Researcher: The target is a DUF4325 domain-containing protein from an unclassified Rhizobium: MVKKISILDITGTPIWVSAADGQKVFDAISAALLAGEKVTLSFKGRERVITAFLNVVIGQLYAGRIPEEALANDLTYVDLGDGDQAKIDLVVENAKRYFAARTPAIS

The starting design is an 88-residue minibinder: SPPVEVEAAEILPDPARGEYVADLVARIDGRRYSGEARVARRDVEAETVRFPVAVRSADGRTALLEAVFRRSPMQGEFRLERARRLAR

The predicted pose of the binder on its target:
């Protein structure tokens, strides 16, 4: 099952800067991924986005509750505007580094 | 002039273009404005970056703000120090 989640539909604004709004989007994504669904996250209608918002929406996904295989294979970003992929890549790369540093390295 | 209440600000490098890109969201008299500005990286050699940002509201009003970003000593990231309106 593929679930399309629209950031604009959840936030109600094309300006994506609120941590509270970011948490709502994160909750929708994480619930779907934990239920075994594939998620398509749509950036349709974005006027402005900052990485602090994306840290709440996307960065938090890497905190360890969701298998990294699901994040790699079951989460897709669509309707990206100029600069959006670069911000996503930065947020994901930083989140992986951040949470790896907090995870015990001993196998 | 009415005070500028900053809701969100960030400045990030764009190495492909040799620039920094700033994004700013602010309220002036309760109305939300947003905009972006680009600054060449070679013009950013000190701890502080100062530049104008043209911002626009959803209903098409405009303002020109001066944004001042300072490099954070802990992480090397730029953080907004202040924003103020340049024109009335």
């Amino acid at each position: 099952m593929v679930k399309k989640i629209s950031i604009l539909d959840i936030t109600g604004t094309p300006i994506w800067v609120s941590a509270a709004d970011g948490q709502k989007v994160f909750d929708a994504i994480s619930a779907a991924l934990l239920a075994g669904e594939k998620v398509t996250l749509s950036f349709k209608g974005r006027e402005r986005v900052i990485t602090a918002f994306l840290n709440v929406v996307i960065g938090q996904l890497y905190a360890g509750r969701i298998p990294e295989e699901a994040l790699a294979n079951d989460l897709t970003y669509v309707d990206l505007g100029d600069g959006d992929q670069a911000k996503i890549d930065l947020v994901v790369e930083n989140a992986k580094r951040y949470f790896a540093a907090r995870t015990p390295a001993i196998s | 002039s009415p005070p500028v209440e900053v809701e969100a600000a960030e400045i990030l490098p764009d190495p492909a273009r040799g620039e920094y890109v700033a994004d700013l969201v602010a309220r002036i008299d309760g109305r939300r404005y947003s905009g972006e500005a680009r600054v060449a990286r070679r013009d950013v050699e000190a701890e502080t970056v100062r530049f104008p940002v043209a911002v626009r509201s959803a209903d098409g009003r405009t303002a020109l703000l001066e944004a001042v970003f300072r490099r954070s000593p802990m992480q090397g990231e730029f953080r907004l120090e202040r924003a103020r309106r340049l024109a009335r």

Where do they meet?

Modeller: The binder's first three strands face target loops carrying Ile15, Val17, Arg48 and Ile50, and helices carrying Thr51, Lys87 and Leu90. All structures and binding effects here are computed estimates that only experiments could confirm.

Researcher: The first step is Glu10Thr + Arg32Met. What do the old residues touch?

Modeller: Glu10 lies against target Ile50 and Thr51, hydrogen-bonds to Thr51, backbone included, and forms a salt bridge with Lys87. Arg32 hydrogen-bonds to target Thr13 and rests on Ile15. Computed binding goes down sharply. Thr10 retains a hydrogen bond to Thr51, Met32 only grazes Ile15, and the binder shifts, separating its Asp23 from target Arg48. Short, neutral threonine cannot replace the Lys87 bridge, a likely cost.

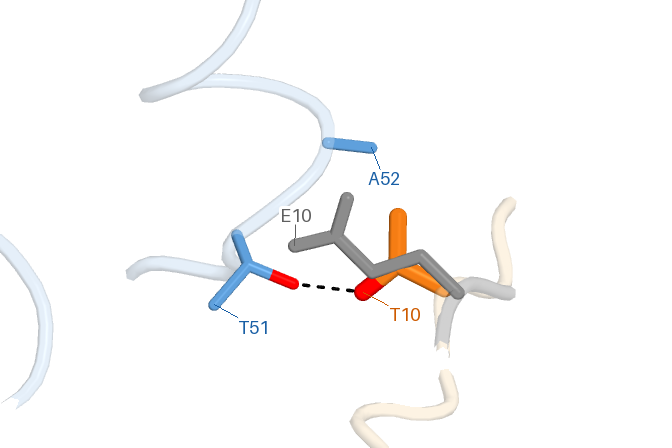
Glu10Thr near target Thr51 and Ala52, with the old binder overlaid on the new pose, the old side chain gray, the new orange and target residues blue. Dashes in these pictures mark polar contacts in a single prediction; the text follows the consensus of the predictions, so the two can differ.

Researcher: What about Arg32Ile + Tyr33Phe?

Modeller: Arg32 meets target Thr13 and Ile15, while Tyr33 has no lasting contact. Predicted binding is essentially unchanged, and the template stays. Ile32 still covers Ile15 and Phe33 remains uninvolved, so the Thr13 hydrogen bond looks dispensable.

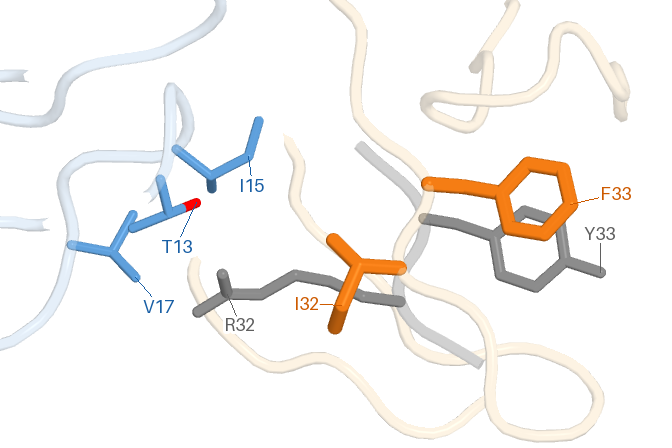
Arg32Ile + Tyr33Phe with target Thr13, Ile15 and Val17.

Researcher: And Ala8Tyr + Arg32Gln + Glu36Gln?

Modeller: Ala8 sits against target Val17, Arg32 against Ile15, and Glu36 pairs with Arg48. The variant comes out far behind in the prediction, with no reliable placement. Tyrosine may crowd the site and Gln36 cannot form a salt bridge, but these effects are not separable.

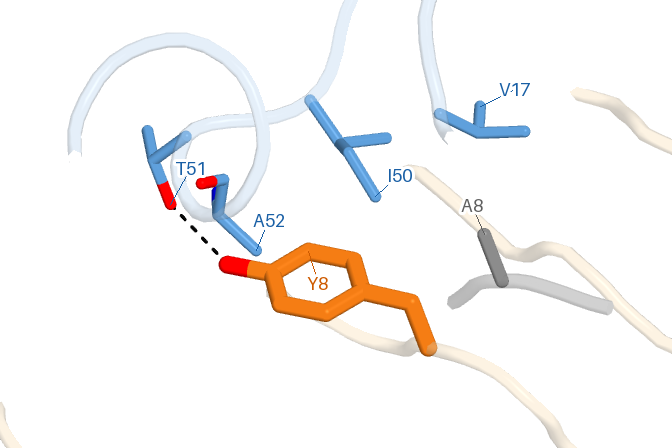
Ala8Tyr with target Val17, Ile50, Thr51 and Ala52.

Researcher: Next is Glu10Gln + Val25Phe.

Modeller: Glu10 links target Thr51 and Lys87, and Val25 touches Ile15. Predicted binding is greatly reduced, and the binder's position becomes uncertain. Glutamine keeps glutamate's shape without its charge, which may matter, though phenylalanine's bulk could equally be responsible.

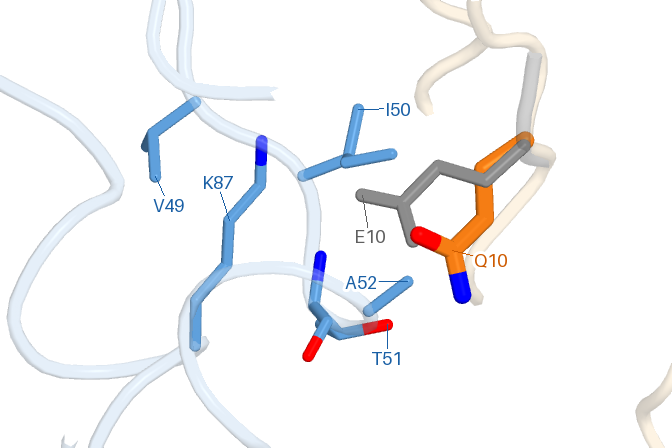
Glu10Gln, overlaid on the earlier pose, with target Ile50, Thr51 and Lys87.

Researcher: How does Ser34Phe + Arg38Met fare?

Modeller: Ser34 brushes target Ile15, Glu47 and Arg48, and Arg38 has no stable partner. Computed binding goes down steeply, with no dependable arrangement emerging. A ring may fit poorly in serine's place.

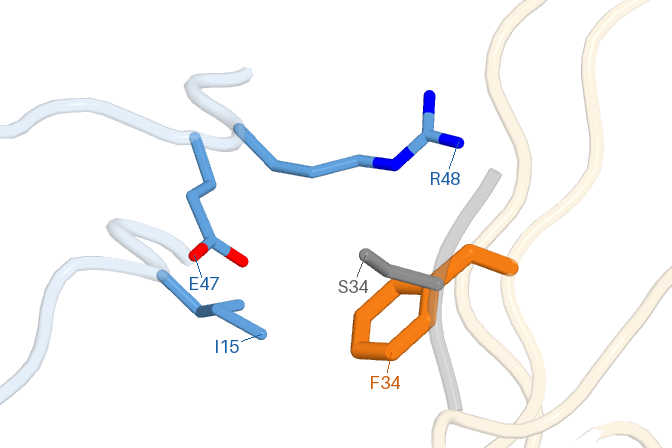
Ser34Phe with target Ile15, Glu47 and Arg48.

Researcher: What happens with Glu10Met + Val25Met?

Modeller: These replace the partners of target Thr51 and Lys87, and of Ile15. The design falls far behind in the prediction. The binder moves, putting Met10 against target Ala52 and Asn55 and Met25 against Val17, while binder Asp23 loses its salt bridges. Nonpolar contact apparently cannot hold the alignment that glutamate's polar bonds support.

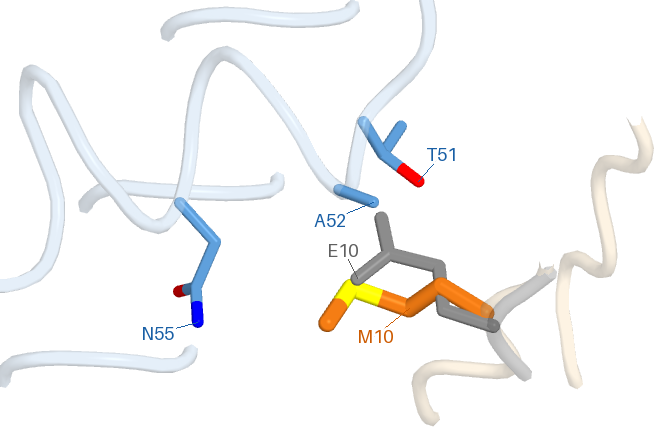
Glu10Met with target Thr51, Ala52 and Asn55, the old binder overlaid on the new pose.

Researcher: And Ile11Phe + Ala26Val?

Modeller: Neither old residue, on the first and second strands respectively, has a persistent target contact. Predicted binding is improved, and this becomes the template. The new residues also stay off the target, but binder Ala8 gains target Ile50, Leu12 gains Thr51, and Arg17 pairs with Asp82. Binder Arg32 loses its Thr13 bond. Larger hydrophobic side chains might adjust the sheet from within, although the contacts do not establish that.

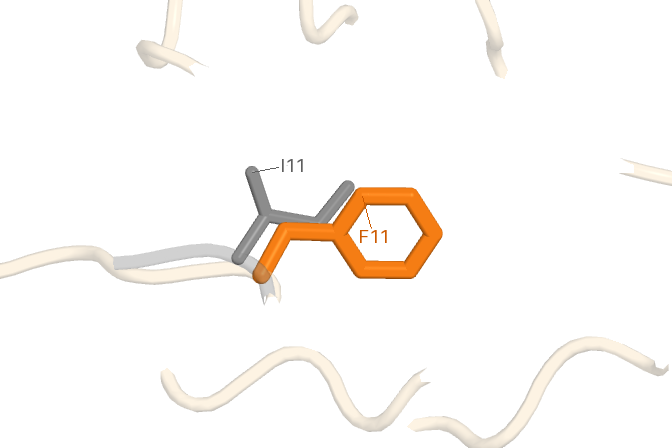
Ile11Phe, with no target residue close enough to draw.

Researcher: What about Ser34Trp + Glu36Asp?

Modeller: Ser34 now rests on target Arg48, and Glu36 bridges to it while lying near the like-charged Asp82. Computed binding goes down heavily. Trp34 touches Ile15 and Arg48, and Asp36 keeps the bridge, but binder Arg17 and Arg38 lose target Asp82, and Leu12 leaves Thr51. The large ring or shorter acid may disturb the wider fit.

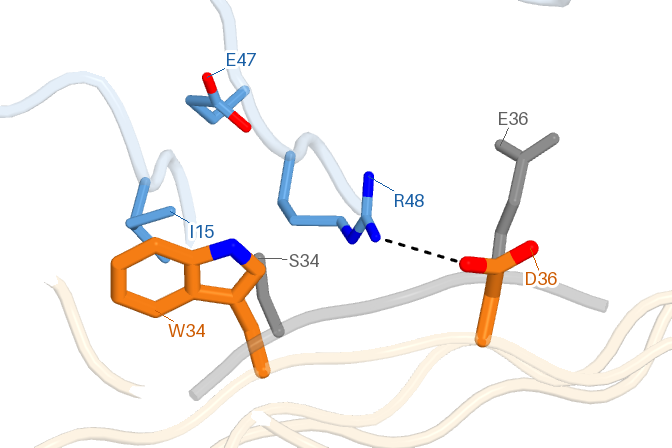
Ser34Trp + Glu36Asp with target Ile15, Glu47 and Arg48.

Researcher: Then Glu7Ile + Glu10Asp?

Modeller: Glu7 skims target Val17, and Glu10 spans Thr51 and Lys87. Predicted binding is severely reduced, leaving the placement unresolved. Aspartate preserves the charge but is one carbon shorter, so reach may matter too, unless Ile7 is responsible.

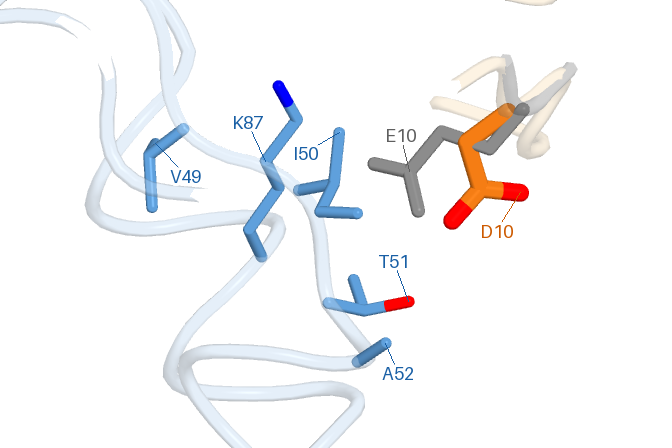
Glu10Asp, overlaid on the earlier pose, with target Ile50, Thr51 and Lys87.

Researcher: How about Glu7Leu + Asp23Thr + Arg71Tyr?

Modeller: Glu7 lightly touches target Val17, Asp23 forms salt bridges with Arg48 and Lys87, and Arg71 has no regular contact. This comes out far behind in the prediction. Leu7 and Tyr71 hold nothing on the target. Thr23 touches Arg48 without the bridges, and binder Glu36 loses its Arg48 bridge too. Leaving this positive patch uncompensated is a plausible cause.

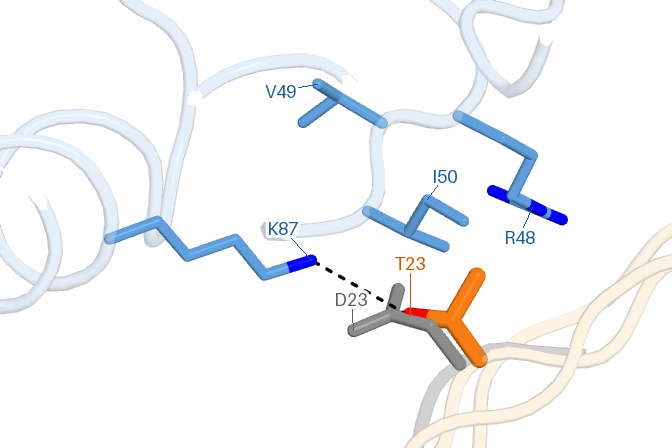
Asp23Thr with target Arg48, Val49, Ile50 and Lys87.

Researcher: And Glu10Lys + Leu12Met?

Modeller: Both old residues touch target Thr51, and Glu10 also pairs with Lys87. Computed binding goes down drastically, and no convincing complex forms. Lysine would bring a positive charge toward Lys87, probably replacing attraction with repulsion.

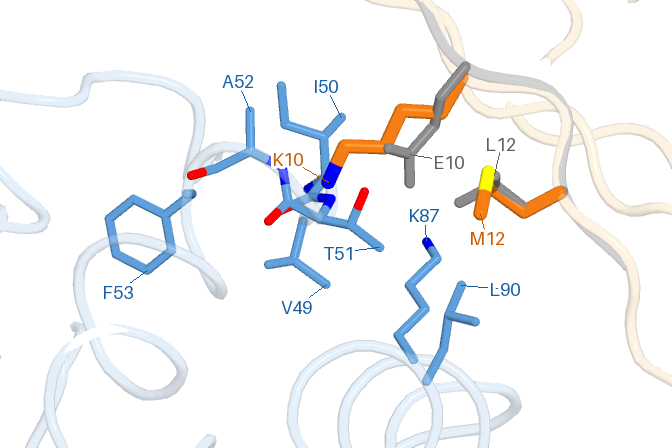
Glu10Lys + Leu12Met, overlaid on the earlier pose, with target Thr51, Lys87 and Leu90.

Researcher: What does Glu7Lys + Glu10Leu do?

Modeller: It replaces the faint contact with target Val17 and the bonds to Thr51 and Lys87. Predicted binding is much reduced, without a trustworthy pose. Leucine's side chain offers neither hydrogen bonds nor charge, a likely problem, though Lys7 may contribute.

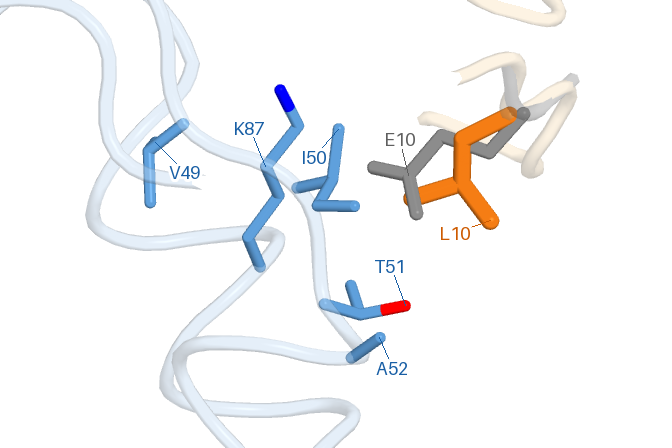
Glu10Leu, overlaid on the earlier pose, with target Ile50, Thr51 and Lys87.

Researcher: Next is Leu12Phe + Asp23Glu.

Modeller: Leu12 lies on target Thr51, and Asp23 rests against Arg48 while bridging to it and Lys87. The variant lands far behind in the prediction. Yet Phe12 touches Thr51, Lys87 and Leu90, and Glu23 keeps the bridges, losing only the close fit against Arg48. The contacts do not explain so large a drop.

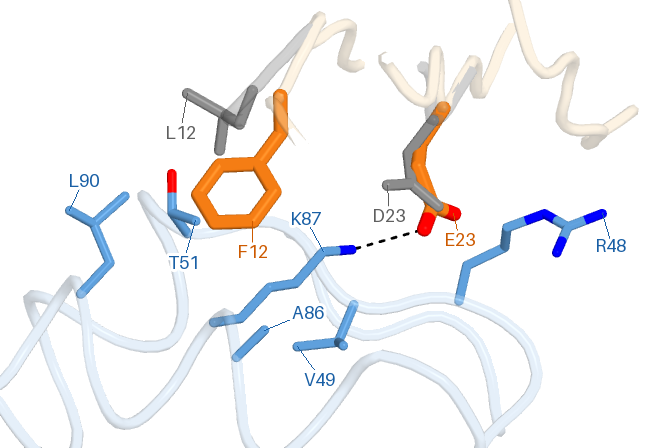
Leu12Phe + Asp23Glu with target Arg48, Thr51, Lys87 and Leu90.

Researcher: And Ala16Arg + Val21Arg + Gln75Arg?

Modeller: Ala16 and Gln75 sit in loops and Val21 on the second strand, none consistently touching the target. Computed binding goes up, making this the template. Arg16 pairs with target Asp89, Arg21 forms a salt bridge and backbone hydrogen bond with Asp82, and Arg75 stays free. Reaching these acids may outweigh Arg21's closeness to the target's positive Arg46, Arg48 and Lys87, but no substitution is isolated.

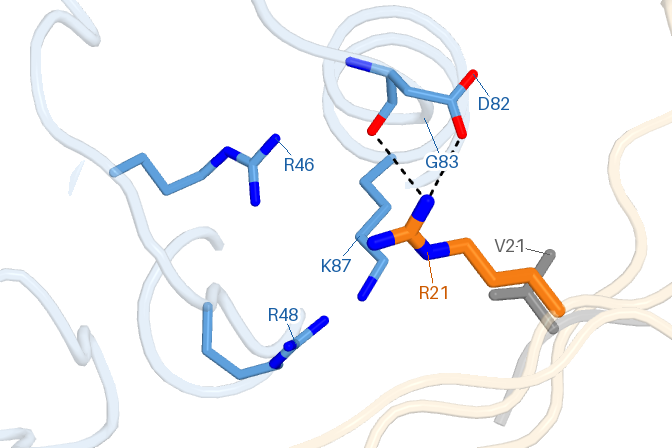
Val21Arg with target Arg46, Arg48, Asp82, Gly83 and Lys87.

Researcher: What about Asp14Glu + Arg85Leu?

Modeller: Asp14, on the first strand, just brushes target Gly83 and Ala86. Arg85, on the sixth, has no sustained contact. This comes out ahead in the prediction, and both substitutions enter the template. Glu14 settles against Ala86, perhaps thanks to its extra carbon. Leu85 stays off the target, though it could help indirectly.

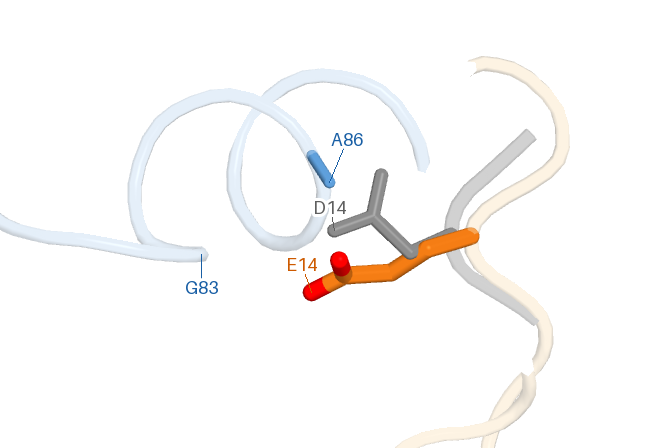
Asp14Glu with target Gly83 and Ala86.

Researcher: How does Glu36Asn + Arg38Asn compare?

Modeller: Glu36 pairs with target Arg48, and Arg38 with Asp82. Predicted binding is strongly reduced. Asn36 touches and hydrogen-bonds to Arg48, but Asn38 has no partner, and binder Ser34 loses the hydrogen bond it makes to Arg48 in the template. Short neutral amides seem poor replacements for these salt bridges.

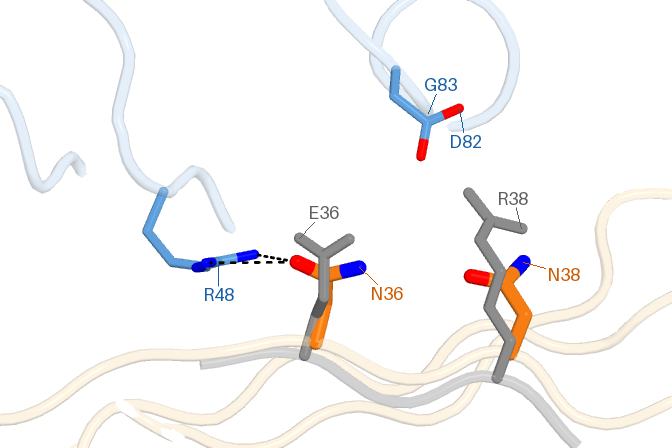
Glu36Asn + Arg38Asn with target Arg48, Asp82 and Gly83.

Researcher: And Leu12Lys + Arg21Asn + Leu24Trp?

Modeller: Leu12 currently rests on target Leu90, Arg21 holds Asp82, and Leu24 grazes Arg48. Computed binding goes down a long way, with no settled position. Lysine puts charge at a hydrophobic contact and asparagine cannot form the Asp82 salt bridge. Either could hurt, as could tryptophan's bulk.

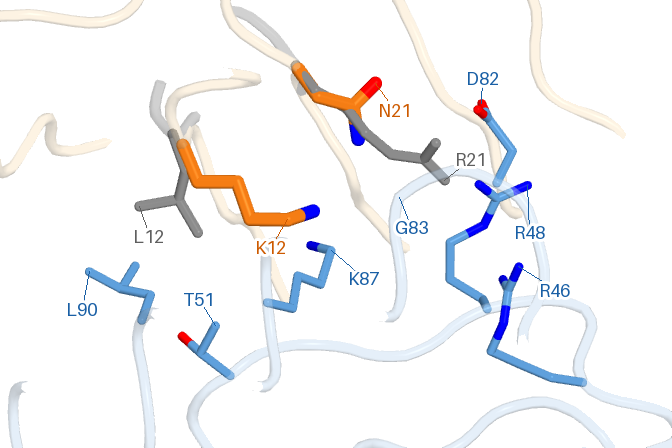
Leu12Lys + Arg21Asn, overlaid on the earlier pose, with target Asp82, Lys87 and Leu90.

Researcher: What about Ala8Arg + Arg21Val?

Modeller: Ala8 nestles against target Val17 and Ile50, and Arg21 bonds to Asp82. The design comes out far behind in the prediction and cannot be placed reliably. Valine gives up the Asp82 bonds, but earlier templates dock with Val21, so suspicion falls more on a long, charged Arg8 at a hydrophobic spot.

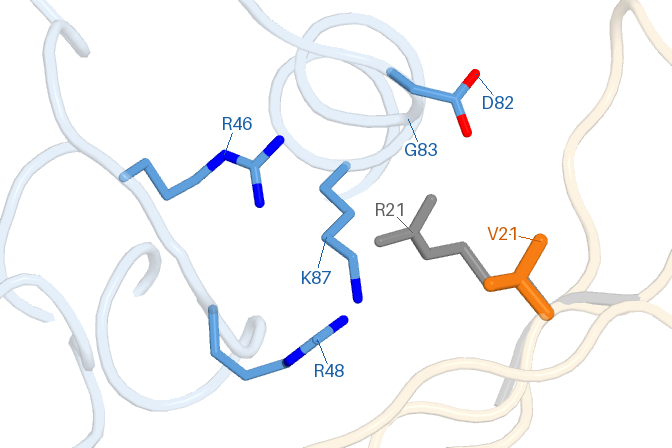
Arg21Val, overlaid on the earlier pose, with target Arg48, Asp82 and Lys87.

Researcher: And Ala8Ser + Ser34Asn + Gly35Lys?

Modeller: Ala8 touches target Val17 and Ile50, Ser34 hydrogen-bonds to Arg48, and Gly35 skims that arginine. Predicted binding is greatly reduced, and the docking is indeterminate. Serine adds polarity at a hydrophobic contact, asparagine adds bulk, and lysine adds positive charge near Arg48. Any could contribute.

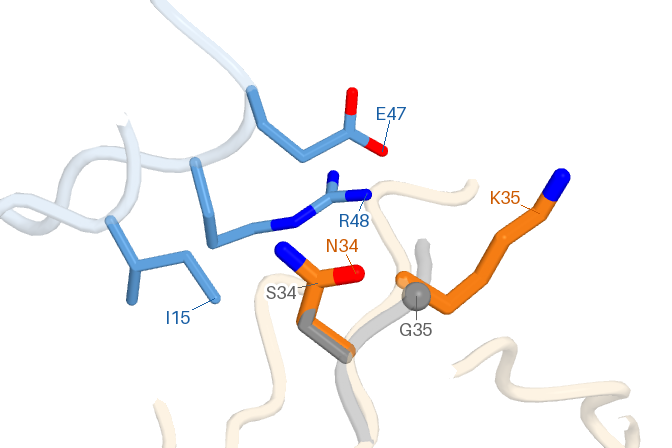
Ser34Asn + Gly35Lys, overlaid on the earlier pose, with target Ile15, Glu47 and Arg48.

Researcher: Which design is best overall?

Modeller: The template carrying Ile11Phe + Asp14Glu + Ala16Arg + Val21Arg + Ala26Val + Gln75Arg + Arg85Leu. It comes out far ahead of the start in the prediction, with a confidently modelled interface, although binder Arg16's bridge to target Asp89 does not persist.

Its sequence is: SPPVEVEAAEFLPEPRRGEYRADLVVRIDGRRYSGEARVARRDVEAETVRFPVAVRSADGRTALLEAVFRRSPMRGEFRLERARLLAR

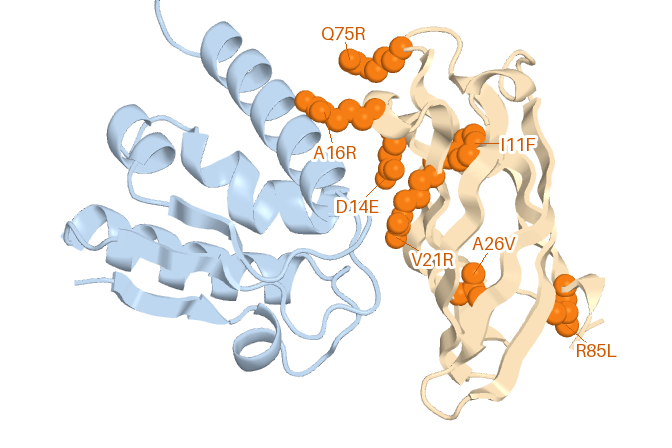
The final complex, with the target pale blue, the binder pale orange and side chains differing from the start as orange spheres.

Researcher: What does this target want from a binder?

Modeller: Substitutions come in groups, so individual preferences are inferences. The predictions favor glutamate at binder position 10, with the charge and reach to join target Thr51 and Lys87. Every variant replacing it falls far behind. They also favor Asp23 and Glu36 facing the target's positive Arg48 and Lys87 patch, a small Ser34 hydrogen-bonding to Arg48, and Arg21 and Arg38 reaching target Asp82.

Around these polar bonds, they favor modest nonpolar contacts: binder Ala8 against target Val17 and Ile50, Leu12 against Leu90, Val25 against Ile15, and Glu14's carbon chain against Ala86. Position 32 accepts arginine or isoleucine over target Ile15. Binder Phe11 and Val26 together appear to help without touching the target.

The predictions argue against neutralizing or resizing the acids at binder positions 10, 23 and 36, enlarging 8, 25 or 34, and putting charge at 8 or 12.